Researcher: How does a small helical binder hold a surface where greasy side chains lie among charged ones? That is the problem on the molecular chaperone TorD from Gordonibacter, where the site is built from helices.

The target sequence is METTIDETAAESAMEARAAGLVYETLAEALLNVPDERILSDVARVADVLGAEGLDRFEASADLEQRYFDRFFVPSSPYFVPLSESCLRGSAVVDGGRRYGPTAGPDIDHVEQCYRSWSFELSSLTGYPLAVKTLRADSLASELAFAALLAQAESEARSEDEAKRCRTWRGRFVNRHLARWADQAAEAVAETDDDFFARLCALVAAWVSFDQRGLAARTDSANA

The starting minibinder, of 63 residues, is MKPMTKEEYEKILKDMKKAKKLSRSQIVYYKILALFYGRSKDPENLKIAKDILDVLEKKLKKQ

The predicted pose of the binder on its target:
Amino acid sequence: METTIDETAAESAMEARAAGLVYETLAEALLNVPDERILSDVARVADVLGAEGLDRFEASADLEQRYFDRFFVPSSPYFVPLSESCLRGSAVVDGGRRYGPTAGPDIDHVEQCYRSWSFELSSLTGYPLAVKTLRADSLASELAFAALLAQAESEARSEDEAKRCRTWRGRFVNRHLARWADQAAEAVAETDDDFFARLCALVAAWVSFDQRGLAARTDSANA
Amino acid sequence: MKPMTKEEYEKILKDMKKAKKLSRSQIVYYKILALFYGRSKDPENLKIAKDILDVLEKKLKKQ
Repeated sequence: METTIDETAAESAMEARAAGLVYETLAEALLNVPDERILSDVARVADVLGAEGLDRFEASADLEQRYFDRFFVPSSPYFVPLSESCLRGSAVVDGGRRYGPTAGPDIDHVEQCYRSWSFELSSLTGYPLAVKTLRADSLASELAFAALLAQAESEARSEDEAKRCRTWRGRFVNRHLARWADQAAEAVAETDDDFFARLCALVAAWVSFDQRGLAARTDSANA
Repeated sequence: MKPMTKEEYEKILKDMKKAKKLSRSQIVYYKILALFYGRSKDPENLKIAKDILDVLEKKLKKQ
């Protein structure tokens, strides 16, 4: 069976550009206190994916306070340590969710991936506290790295480089984002069905969509 | 947001128009592109978004 290389490359580049835009938007939404632009962008991505409940939020002092309580105030009943190591090591027990340690093979591997691509967390911008406390395996960090890989694929100057970028994104999504995005959404939703619960559910839905698309392309390439 | 070149834009529209039926995944990708280019204040980006949406509407009505 033969597939034309030009047609596959063109579809890959368009898909990669779209994927990069979504990953970048979702990372930005976690790196900032939600403002009107972020809320609008998130709601419209949700509409494209058929995700419900994201068109009802407005920028407000209450939403800003919830952002802090969710991610920067460990004593808050809303707090979730939104990192891969903590979530993949978590368990639901009486009295709530118990989180795993902040170190381990998952964050180690994430850091190796970032070094391979010269991805620096210090290049990320956002709300000062969010950027200052960012971990390599933070949800925002991993989404931003997936955005870098998708963007690199869309800008690749050769078929081989495009395939390398796509292979890296597929492996990273499978090994990292897809392994804990559902757990992150569950953890946030356990305390309240707020904007951040819906945002994390949208992240999980998008990661699943991208994972399936990457798997389908691998099957076609191997056939 | 990185601007789309004229060549990229024409290729996208050509591919959409040639397709007999758009897959669910393709519809999502095209809607995402239209969403983000439709946010721009640049008239060329707005035209890209409108043209993509117009083609999508015609294709989906025939399916």

Modeller: Nothing here has been made or assayed, so every structure and binding effect is a prediction. The binder's second helix supplies most of the interface, lying across target residues such as M14, A18, V48 and F209. Its first helix and opening loop add contacts around the target's R17.

Researcher: What does Q26->K do in the second helix?

Modeller: It is predicted to bind better than the start. Q26 only grazes the target's E11, whereas lysine rests against it and forms salt bridges with both E11 and E15. A positive charge on a flexible chain plausibly suits this acidic pair. The binder's M4 also gains contact with the target's R17. This design becomes the running best.

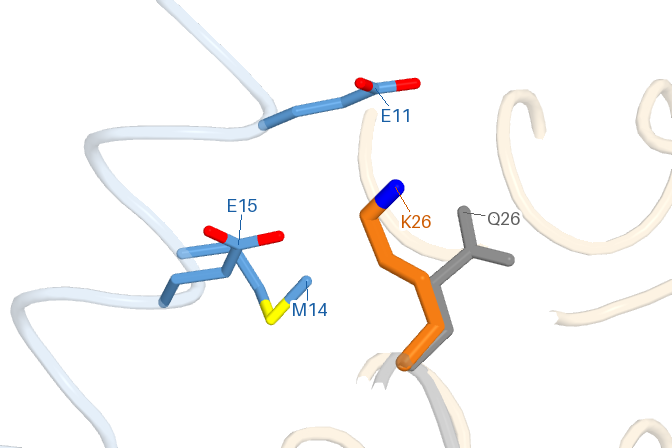
Q26->K beside target residues E11, M14 and E15, with the old side chain gray, the new one orange and the target's residues blue. In every panel, a dashed line is a polar contact in that particular model; the text counts only contacts that most of the models share.

Researcher: What about V28->F + L46->Q?

Modeller: That design scores far below the running best. Valine in the second helix touches the target's V48 and F209, and phenylalanine reaches L49 and W206 as well. However, the binder's S25 loses F209 and its L35 loses V45. Position 46, in the third helix, has no lasting target contact with either side chain. I suspect the ring, though this pair cannot separate the replacements.

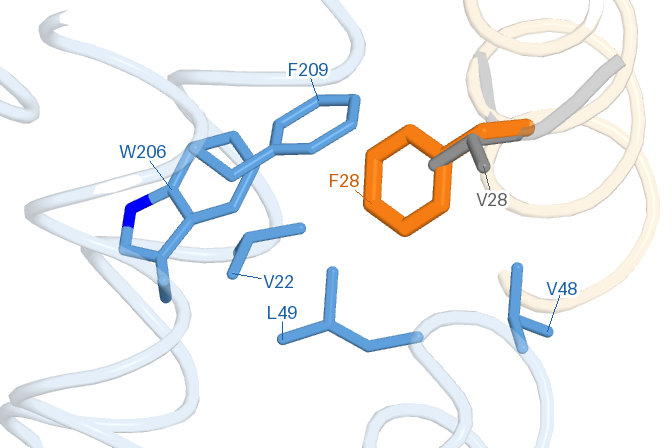
V28->F with target residues V22, V48, L49, W206 and F209.

Researcher: And V28->F by itself?

Modeller: It is predicted to diminish binding sharply, so the ring alone is enough for a large loss. It adds the target's V22, L49 and W206 to valine's partners, but the same S25 and L35 contacts disappear, and the binder's K2 stops packing against E155. The extra bulk may prop the helix out of its seat. V28 stays.

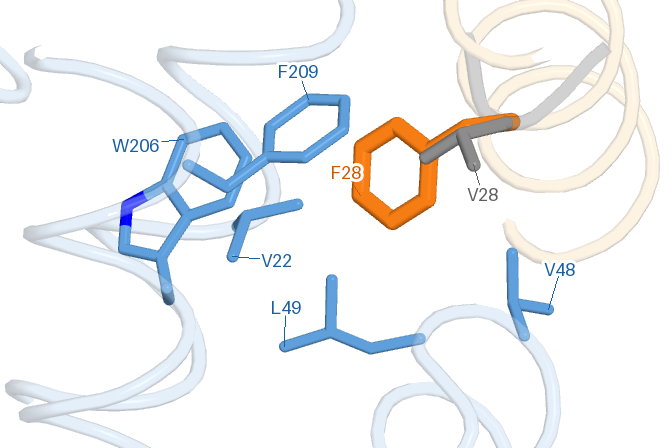
V28->F among target residues V22, V48, L49, W206 and F209.

Researcher: Further along that helix, how does L35->Q fare?

Modeller: It scores about level with the running best. Leucine lies against the target's R44 and V45, while glutamine keeps only R44. Next to a charged residue, this position seems able to take a polar side chain. With nothing gained, L35 remains.

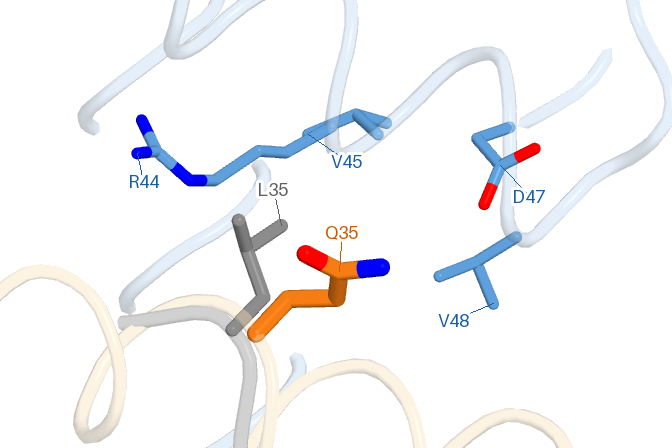
L35->Q near target residues R44, V45, D47 and V48.

Researcher: What happens with V28->W?

Modeller: The design is predicted to bind far worse. Valine's contacts with the target's V48 and F209 give way to an uncertain binding arrangement, so I cannot describe what tryptophan touches. It is larger still than phenylalanine, which fits the idea of limited room. It is not kept.

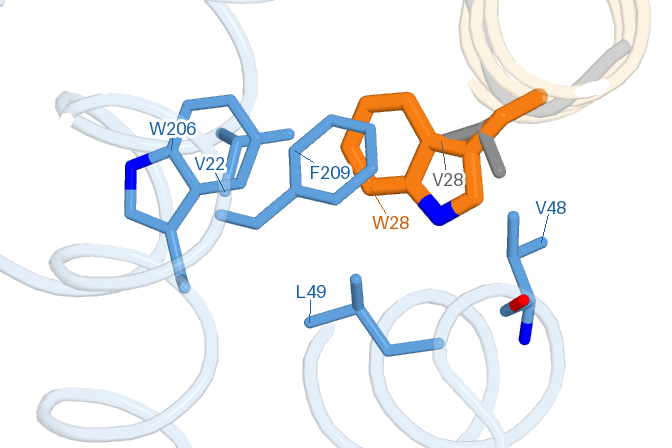
V28->W with target residues V22, V48, L49, W206 and F209.

Researcher: How about E8->L + Y29->D?

Modeller: Together they are predicted to diminish binding greatly. In the first helix, leucine trades E8's salt bridge with the target's R17 for contact with A10. In the second, Y29 spans the target's M14, E15, A18 and F209; aspartate loses F209 and puts a negative charge beside E15. Other contacts vanish too, including the binder's M4 against R17. The lost bridge, missing ring and repulsion could each contribute, and both replacements are dropped.

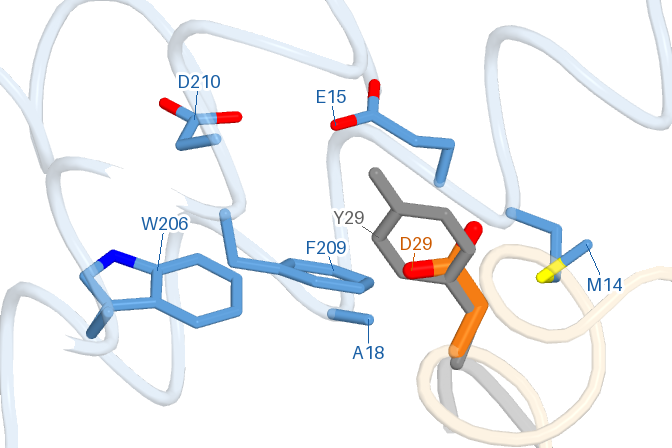
Y29->D with target residues M14, E15, A18, W206, F209 and D210.

Researcher: What comes of S25->Q + L33->I, both in the second helix?

Modeller: Predicted binding is essentially unchanged. Glutamine touches the target's F209 as serine does, and isoleucine keeps leucine's contacts with M14, R17 and A18. Preserving the same partners may explain the tolerance. The running best stands.

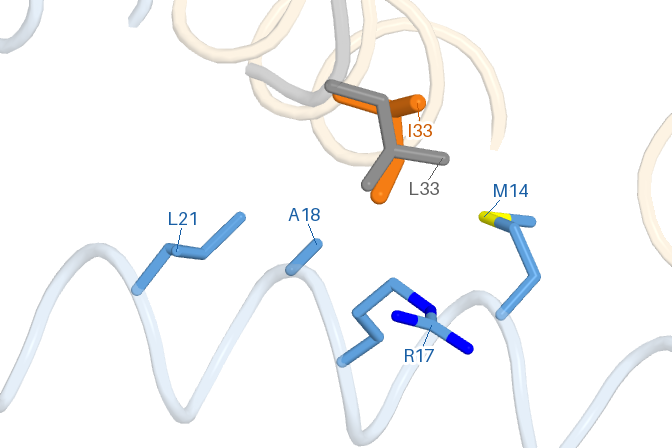
L33->I with target residues M14, R17, A18 and L21.

Researcher: And F36->L + Y37->M?

Modeller: This one scores well below the running best, a large drop. Late in the second helix, F36 covers the target's L21, T25 and V45, but leucine reaches only L21. Y37 hydrogen-bonds to the target's R17, while methionine lacks the hydroxyl and finds no stable partner. The opening loop makes some new contacts, yet others are lost. Either ring, or both, may matter, and both stay.

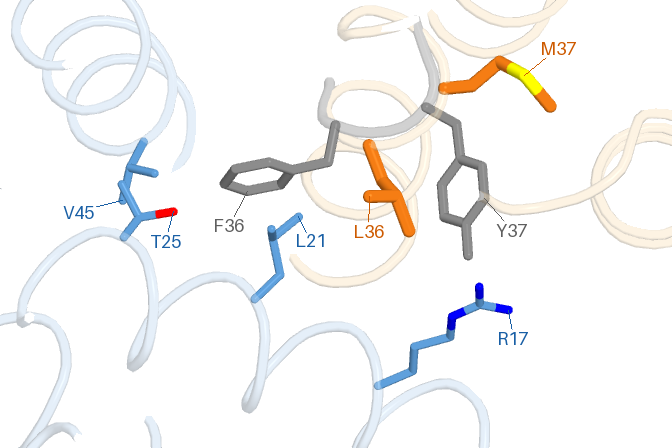
F36->L + Y37->M with target residues R17, L21, T25 and V45.

Researcher: What does M4->Y + I32->V give?

Modeller: It is predicted to bind much worse. Tyrosine in the opening loop leans on the target's R17, as methionine does. In the second helix, I32 touches the target's A18, V22 and V48, and the shorter valine loses V48. The binder's K2 and E8 also lose their salt bridges, and F36 loses V45. An underfilled hydrophobic patch or a disturbed loop could be responsible. Neither replacement carries forward.

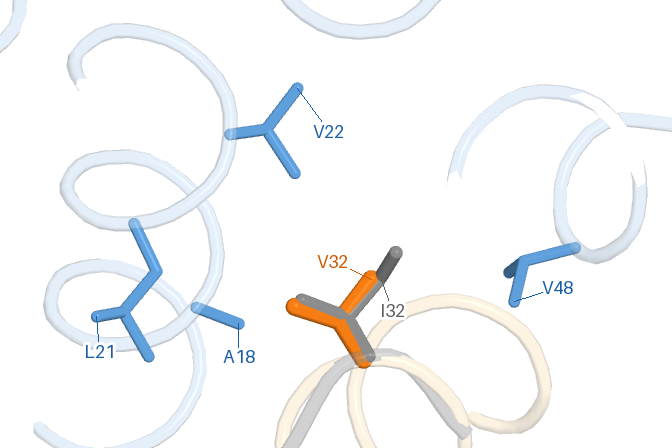
I32->V with target residues A18, L21, V22 and V48.

Researcher: How does M4->D + K31->I do?

Modeller: The pair is predicted to diminish binding severely. Beforehand, M4 sits against the target's R17, and K31 in the second helix against V48. Aspartate near arginine and isoleucine near valine sound compatible, but no dependable placement of the binder emerges, so contacts cannot explain the result. M4 and K31 are retained.

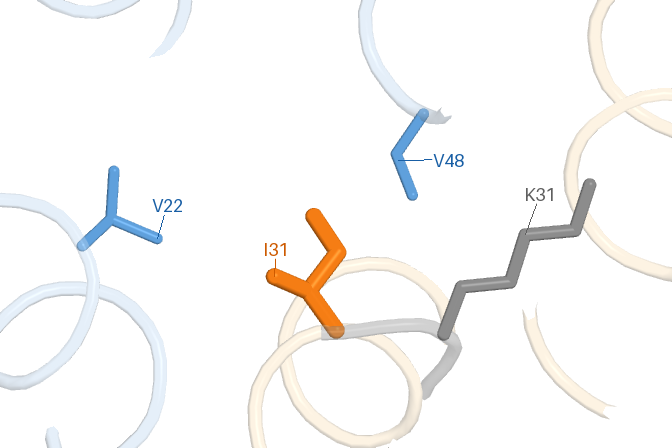
K31->I with target residues V22 and V48.

Researcher: What about K2->R + F36->I?

Modeller: That scores far below the running best. In the opening loop, arginine keeps lysine's backbone hydrogen bond to the target's R17 and its salt bridge with E155, but brings its own positive charge close to R17. Isoleucine at 36 holds only L21, giving up T25 and V45. The binder's I12 and L35 also lose contact with M14 and V45, respectively. Both designs that shrink F36 fare badly, suggesting its reach matters, although neither isolates it. This pair is set aside.

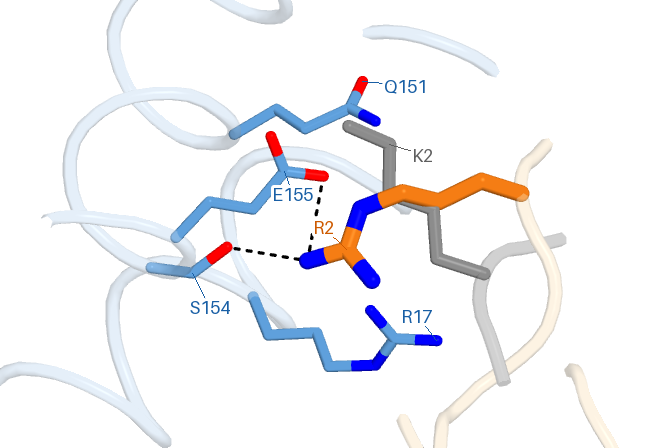
K2->R with target residues R17, Q151, S154 and E155.

Researcher: In the first helix, what does K11->N do?

Modeller: It makes little difference to predicted binding. Lysine touches the target's A10, and asparagine has no consistent contact, so that interaction probably contributes little. The running best keeps K11.

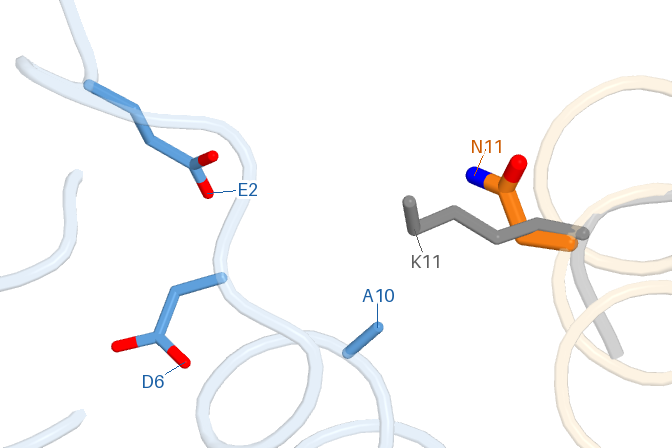
K11->N near target residues E2, D6 and A10.

Researcher: And E8->P + K11->H?

Modeller: The design is predicted to bind worse. Histidine keeps the target's A10 and adds E7, but proline gives up E8's salt bridge with R17 and only brushes M14. The binder's K2 loses its bridge to E155, M4 and Y29 each lose a partner, and D15 comes near the target's similarly charged E7. Proline can distort a helix and position 11 tolerates asparagine, so I lean toward proline as the cause, without proof. Neither is adopted.

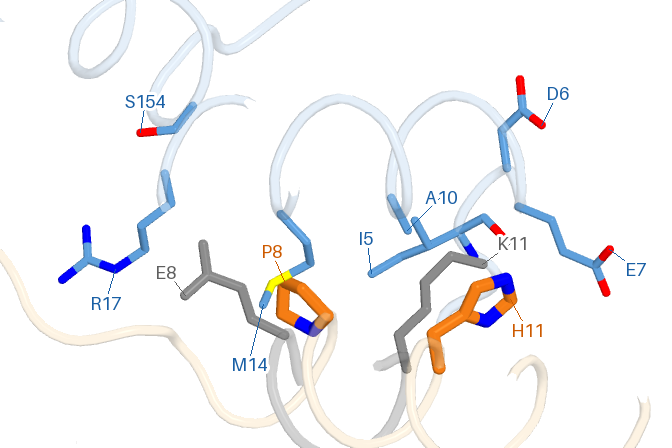
E8->P + K11->H with target residues including E7, A10, M14 and R17.

Researcher: What is the effect of S25->A + R39->K?

Modeller: It is predicted to boost binding, and becomes the running best. In the second helix, alanine touches the target's F209 just as serine does. Lysine, like arginine, forms a salt bridge with the target's D41 while sitting near the positive R37. These unchanged contacts don't explain the gain. Alanine favors helices and may suit an aromatic neighbor, but neither replacement can take the credit alone.

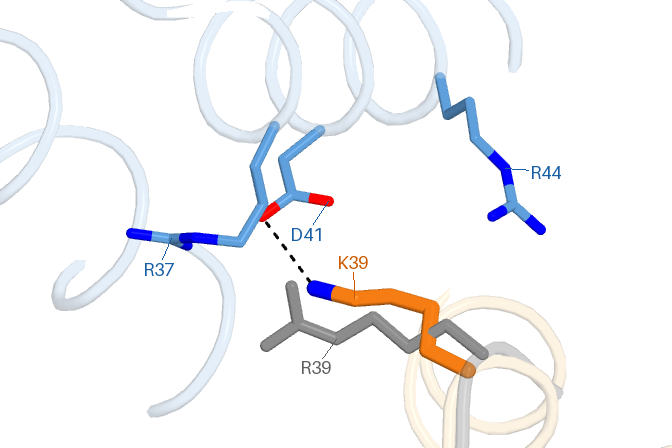
R39->K with target residues R37, D41 and R44.

Researcher: On that background, how does V28->F fare?

Modeller: It scores far below the new running best. The ring again adds the target's L49 and W206 to V48 and F209, while the binder's A25 loses F209 and K26 loses M14. Crowding remains the likely reason, and valine stays.

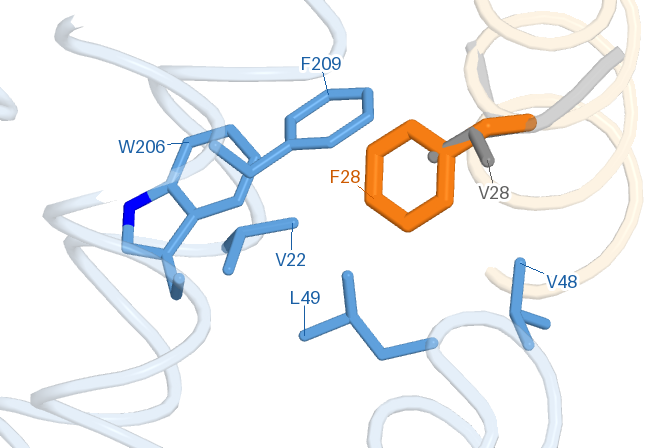
V28->F beside target residues V22, V48, L49, W206 and F209.

Researcher: Which design is best overall?

Modeller: The one with S25->A + Q26->K + R39->K. It is predicted to bind far better than the start, with a confidently modelled interface.

Its sequence is MKPMTKEEYEKILKDMKKAKKLSRAKIVYYKILALFYGKSKDPENLKIAKDILDVLEKKLKKQ

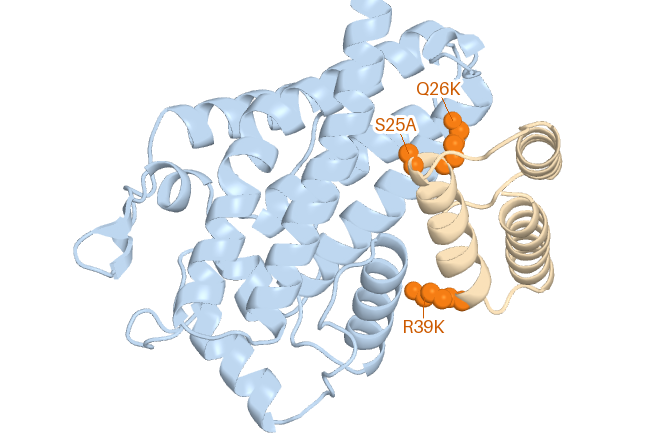
The whole final complex, with the target pale blue, the binder pale orange and the side chains that differ from the start as orange spheres.

Researcher: So what does this target want from a binder?

Modeller: The predictions favor a closely fitted hydrophobic helix with complementary charges around it. The clearest evidence supports lysine at binder position 26, facing the target's E11 and E15, and a compact valine at 28, against V48 and F209.

Paired replacements suggest, less firmly, keeping the binder's Y29 across M14 and F209, I32 against V22 and V48, and F36 over L21, T25 and V45. They also support the binder's E8 and Y37 as polar partners for R17, and K2 for E155. A25 and K39 are favored as a pair, while positions 11, 33 and 35 tolerate the substitutions tried.

Avoid large aromatics at 28, where touching more of the target comes with much weaker predicted binding. Be wary, too, of shrinking 32 or 36, removing E8's charge, or placing an acid beside the target's E15.